# Side-chain swaps in a nanobody against a RelE/ParE family toxin

The target is a RelE/ParE family toxin from a type II toxin-antitoxin system.

Target sequence: MSERGWRVRLGATAEVDFANILKWTTENFGARQSRVYRDTLVHAIGELANGPDVVGSKARDEIIAGLRTLRVARRGRRGSHFLMYRAAPNSTIEIVRILHDRMDLRRHVPSVPDESTE

Starting nanobody, numbered sequentially along the chain: QVQLQESGGGLVQPGGSLRLSCAASGDTSDILFVGWYRQAPGHQRELVAVKFRSGFIFYTESVKGRFTISRDNARKMVYLQMNSLKPEDTAVYYCNALSMAFVAGKLVVNDYWGQGTQVTVSS

In silico complex, binder last:
């Protein structure tokens, strides 16, 4: 187990996804439940600090080379979202989207040439 | 660590305006977003507005067009300009910030809250 780990950050589009999830959960379930789900998302994000190949991660090279997904429903936590991410230079993982599990992944991938070069 | 302190609450008549301020102290470099929540007596705390580090902002429906969140990074201040106030806006307003940082390869998340400032809209 590496003591240094990987750096993980949210891309701009993923921040919008996160914000929309917070808005929706607050409006439908209140602030307390929204914080619980926020913590679930954060927990899944934190597991990527162990590297891009964490248990349950799936390669999605058929969509874009290097793309991976990880369900937020992990270790007894509930959720209906995936983290969509890729490895970037300097042991950095960039989360590019946070999508509902019923969404078509191909339709929600940002354009590769203008995707952040983080 | 970050400490948040609100100010600017008070009593105002319907249709009036108030500007809430939130002073942040400590290391704010890892703040992902800042926001405002409110809680009326007998109600759950509800989201009012959030501003992300990227510049993305959203507002709950009931305040859209009337409230404006802004941030002054140099002064470490977050503001909520509240216009066209209604009695339904009466609540304790809380400043909130979420930080996400990686320390020694582990994610450290802190959820910071101020103590709240009372806003009362009454004739």

All structures and outcomes here are computed predictions, untested by experiment.

## 1. L98D

The binder's L98, in CDR3, rests against target R38. The predicted effect of L98D on affinity is detrimental, so the starting design remains the parent. Aspartate could in principle pair with arginine, but the mutant has no reliable pose. This site probably prefers a nonpolar surface against the arginine's long stem.

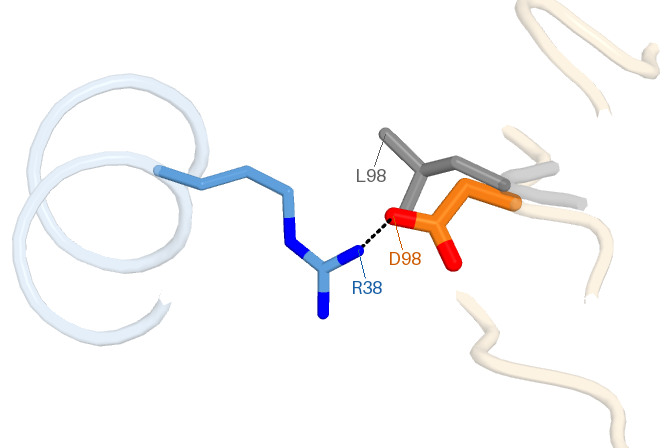
L98D beside target R38, with the old side chain gray, the new one orange and the target blue. Dashes in these pictures mark polar contacts in a single prediction; the description keeps to bonds found in a majority of the models.

## 2. F56W+A104Q

In the binder, F56 of CDR2 touches target V16, while A104 of CDR3 has no lasting contact. This mutant is expected to bind less tightly than the parent and is dropped. Its placement is uncertain, so the contacts cannot tell us whether the bulkier ring or the glutamine is responsible.

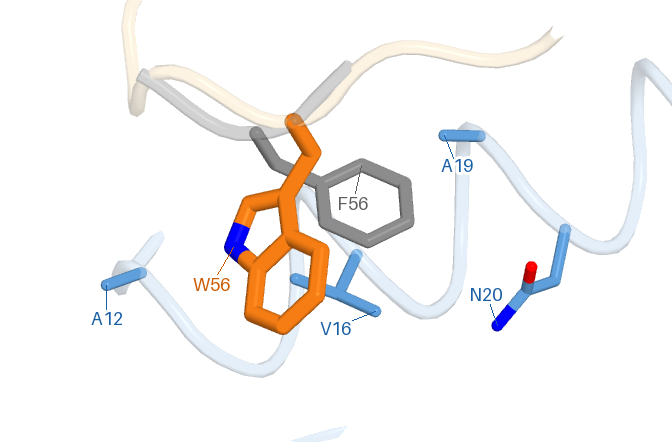
F56W with target A12, V16, A19 and N20.

## 3. L98Y

The binder's L98, lying against target R38, now becomes tyrosine. With L98Y, interaction with the target is predicted to be strongly favoured, and the mutant becomes the parent.

Y98 keeps target R38 and also reaches V42. Elsewhere, binder L32 picks up target F18, binder F33 meets R38 and binder F58 meets L22, although binder V109 lets go of V42. The ring likely spans these neighbouring helical turns better than leucine, helping the other loops settle.

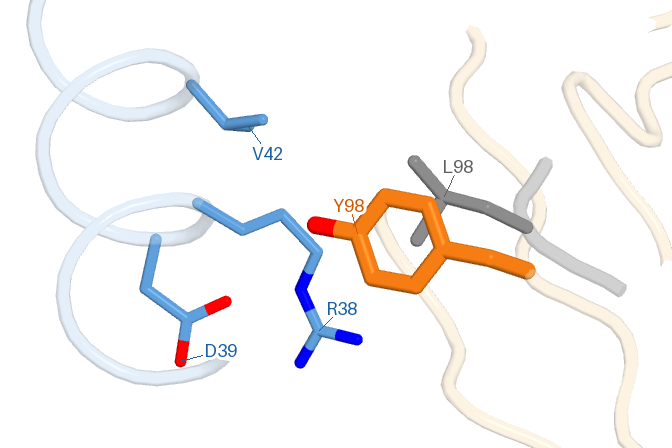
L98Y with target R38, D39 and V42.

## 4. R53Y+Y98N

The parent's R53, in CDR2, forms a salt bridge with target E15, and its Y98 covers target R38 and V42. The expected effect on affinity is severely detrimental, and neither swap is kept. No dependable pose emerges. Losing either the charge pair or the aromatic surface could be costly, and this mutant cannot separate them.

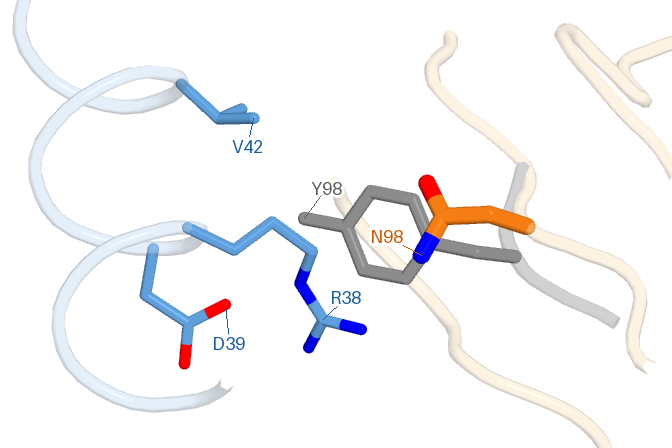
Y98N with target R38, D39 and V42.

## 5. S54G

The binder's S54, in CDR2, sits against target E15 and hydrogen-bonds to it through both side chain and backbone. S54G is predicted to bind less tightly than the parent, so serine stays.

Glycine retains only the backbone bond, and the pose shifts. Binder L32 trades target E15 and F18 for V42, and binder L47 leaves T26. Binder F52 gains target L10 and binder F56 gains a backbone bond to E15, but these apparently do not compensate.

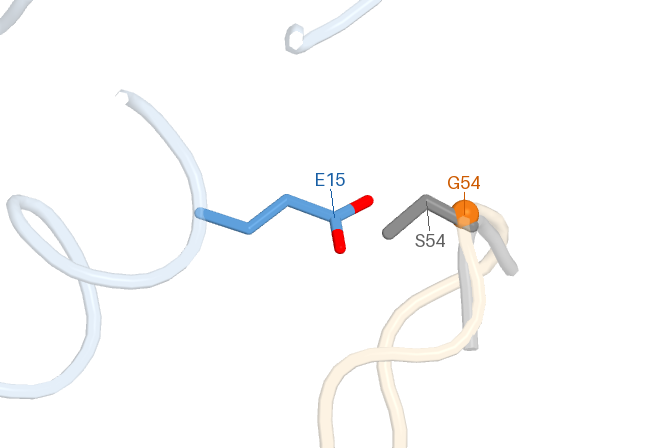
S54G beside target E15, with the old binder laid onto the new pose.

## 6. L32H+F58Q

The binder's L32, in CDR1, touches target L10, E15 and F18, and its F58, in CDR2, lies on L22 and K23. With both swaps, interaction is predicted to be heavily disfavoured, and the parent stands.

H32 holds only target L10, while Q58 keeps K23, loses L22 and hydrogen-bonds to N20. The salt bridge from binder R53 also goes, as does packing by binder F33 on R38 and M100 on L10. A new hydrogen bond seems a poor exchange for so much nonpolar contact.

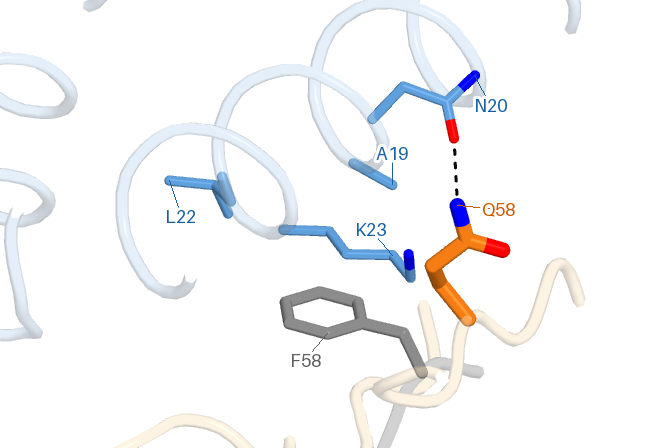
F58Q with target A19, N20, L22 and K23.

## 7. F33L+F102R

F33 in the binder's CDR1 contacts target L22 and R38, while F102 in its CDR3 covers target V8, I45, G46 and A49. The computed effect on affinity is very detrimental, and the pair is discarded. There is no trustworthy pose to inspect. Arginine looks ill suited to that nonpolar patch, though losing the ring at 33 may also matter.

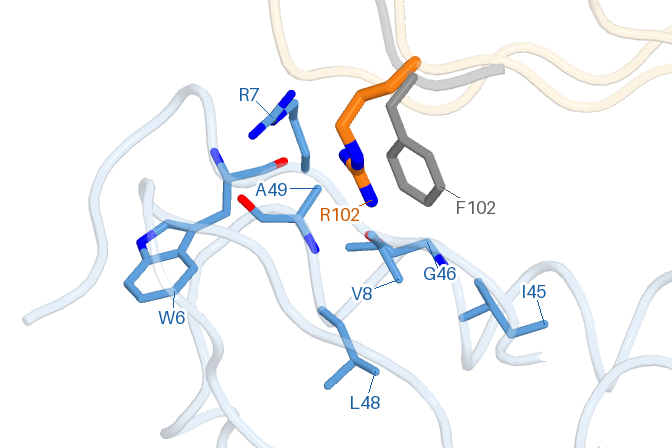
F102R laid onto the parent's pose, near target residues including V8, I45, G46 and A49.

## 8. Y98F+V108I

The binder's Y98 lies across target R38 and V42, whereas its V108, also in CDR3, makes no persistent contact. This mutant is expected to bind more tightly than the parent and takes its place.

F98 keeps the same partners, I108 stays off the target, and neighbouring binder V109 regains target V42. The hydroxyl therefore seems dispensable. The gain could come from removing it, from isoleucine adjusting the loop, or from both.

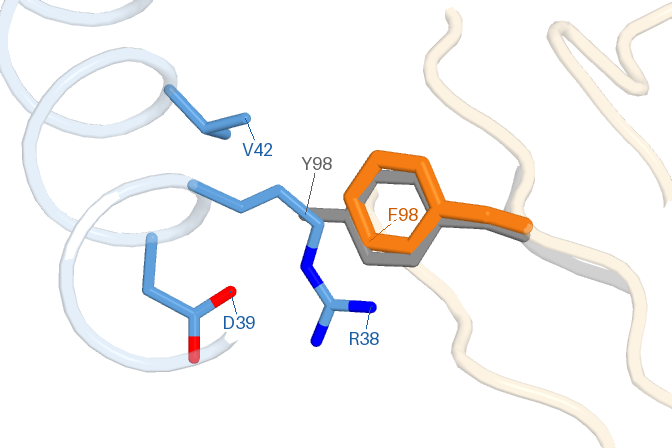
Y98F with target R38, D39 and V42.

## 9. L32I+F56N

In this parent, L32 touches target L10, E15 and F18, and F56 leans on target A19 and N20. The modelled interaction is strongly disfavoured by these swaps, so neither carries forward.

I32 keeps only target F18, and N56 replaces the ring's packing with a hydrogen bond to N20. Binder L47 and F58 also lose target T26 and L22, respectively. Reduced packing is the likely cause, though either the altered branching at 32 or the smaller polar residue at 56 could drive it.

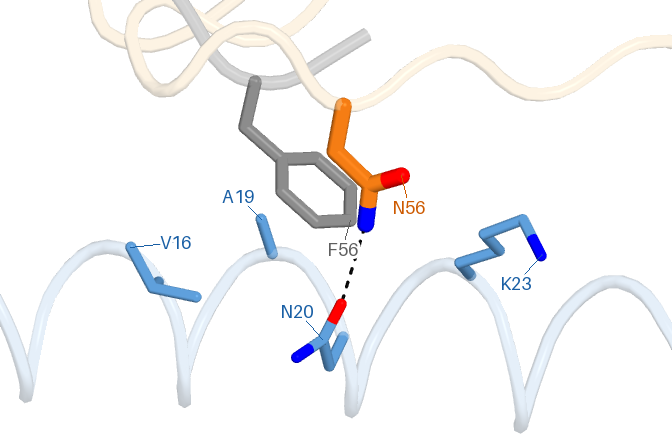
F56N with target V16, A19, N20 and K23.

## 10. T28I+S54G

The binder's T28, in CDR1, has no stable target contact, and its S54 makes side-chain and backbone hydrogen bonds to target E15. The predicted effect on affinity is beneficial, and this mutant is the new parent.

I28 does not engage the target, G54 keeps the backbone bond, and binder F52 gains contact with E15. S54G alone was unfavourable in an earlier parent, so the difference may lie in T28I or in the changed background. The contacts do not settle which.

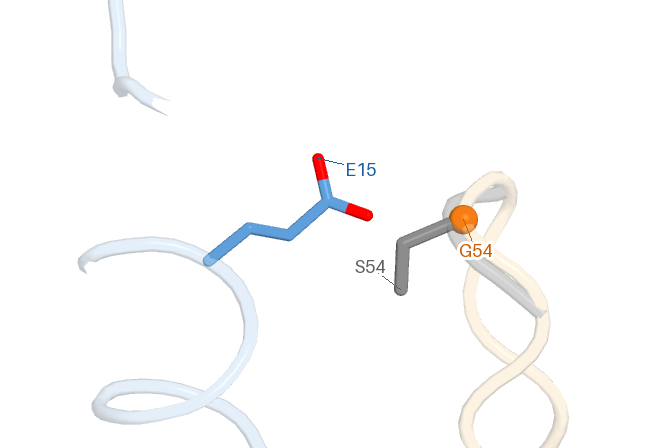
S54G beside target E15.

## 11. F102P+G105D

Both swaps fall in the binder's CDR3, where F102 covers target V8, I45, G46 and A49, and G105 just grazes target G5, W6 and A49. The mutant is expected to bind far less tightly than the parent and is set aside. It cannot be placed with confidence. Proline removes the ring and restricts the backbone, while aspartate adds bulk and charge near the target, and either could upset the loop.

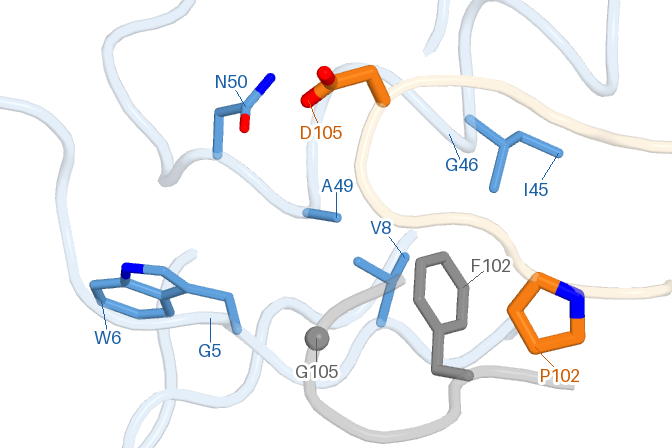
F102P+G105D laid onto the parent's pose, near target residues including G5, W6, V8, I45 and A49.

## 12. F98W+L107M

The binder's F98 touches target R38 and V42, and its L107, further along CDR3, touches V42 and G46. With this pair, interaction is predicted to be greatly disfavoured, and the parent is retained.

W98 additionally reaches target F18, but M107 loses V42. Over in CDR2, binder F52 and F58 lose target L22, and binder F56 loses K23. The larger indole may prop the binder away from that helix, although methionine could share the blame.

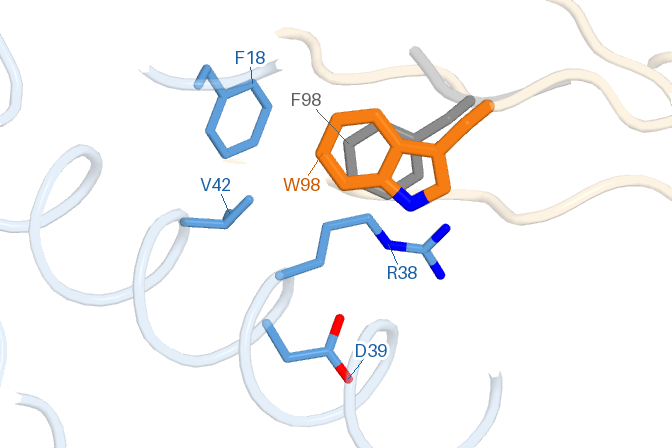
F98W with target F18, R38, D39 and V42.

## 13. F56L+F102L

The parent's F56 now spans target V16, A19, N20 and K23, while its F102 sits on V8, I45, G46 and A49. The modelled effect on affinity is sharply detrimental, so both rings stay.

L56 reaches only target V16, and L102 only V8. Binder L32 and G54 lose their hold on target E15, and binder F58 leaves L22. Hydrophobicity alone seems insufficient: at least one of these sites probably needs the breadth of a ring.

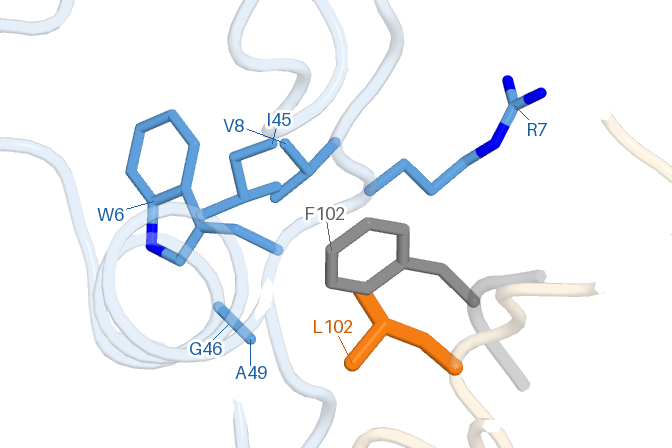
F102L with target W6, R7, V8, I45, G46 and A49.

## 14. F102S

Here the only swap is at binder F102, the ring over target V8, I45, G46 and A49. F102S is predicted to bind much less tightly than the parent and is not kept. Serine makes no sustained contact, and the binder adopts a different pose. With nothing else changed, this is the clearest evidence that the ring anchors CDR3.

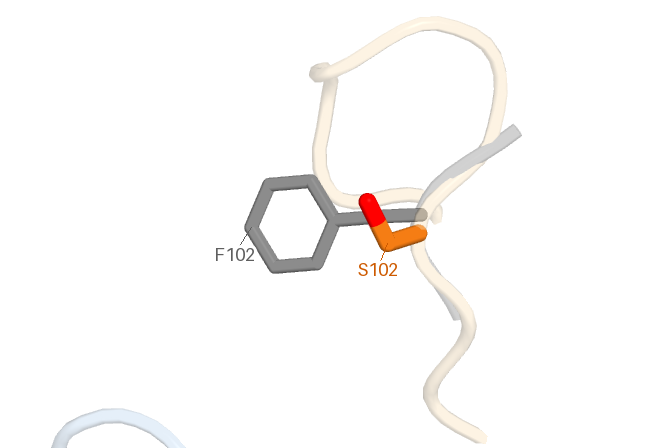
F102S with the old binder laid onto the new pose and no target residue close enough to draw.

## 15. L32Q+F102G

The parent's L32 touches target E15, and its F102 occupies the patch of target V8, I45, G46 and A49. Under these swaps, interaction is expected to be strongly disfavoured, and the parent is unchanged. No convincing pose appears. Removing the side chain at 102 could be enough, judging by F102S, so the effect of Q32 remains unknown.

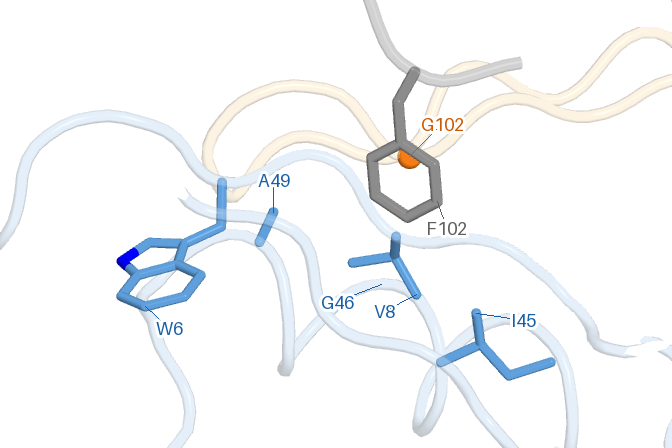
F102G laid onto the parent's pose, with target W6, V8, I45, G46 and A49.

## The final design and what the target wants

The best design is mutant 10, which carries T28I+S54G+L98F+V108I relative to the start and is predicted to bind far more tightly, with a confidently modelled interface.

Final sequence: QVQLQESGGGLVQPGGSLRLSCAASGDISDILFVGWYRQAPGHQRELVAVKFRGGFIFYTESVKGRFTISRDNARKMVYLQMNSLKPEDTAVYYCNAFSMAFVAGKLIVNDYWGQGTQVTVSS

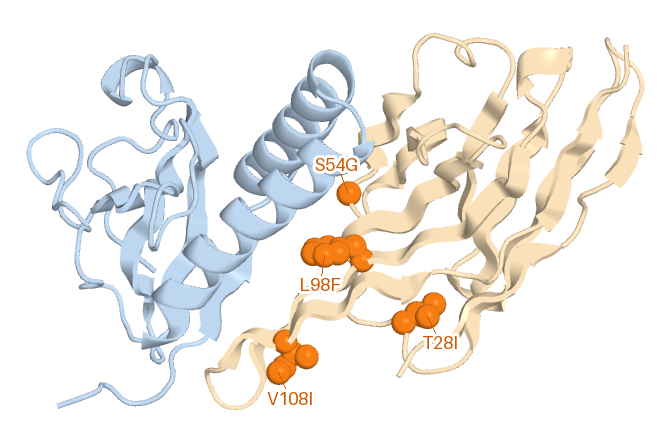
The final complex, with the target pale blue, the binder pale orange and the side chains that differ from the start as orange spheres.

The predictions favour aromatic rings laid along the target's helices. The firmest evidence is in the binder's CDR3, where position 98 wants phenylalanine or tyrosine across target R38 and V42, and position 102 wants phenylalanine over V8, I45, G46 and A49. Binder M100, L107 and V109 add nonpolar packing around target V42.

Binder F33, F52, F56 and F58 cover the target's stretch from E15 to K23. The predictions support keeping these rings and L32, though F52 is never swapped and the others change only in pairs. Polar contacts complete the fit: binder R53 and the backbone at 54 engage target E15, and binder D111, also untested, pairs with R38.

The swaps to avoid are small polar or charged residues at 98 and anything that removes the ring at 102. Paired swaps also caution against enlarging 56 or 98 to tryptophan, and against trading the rings at 56 or 58 for a hydrogen bond to target N20.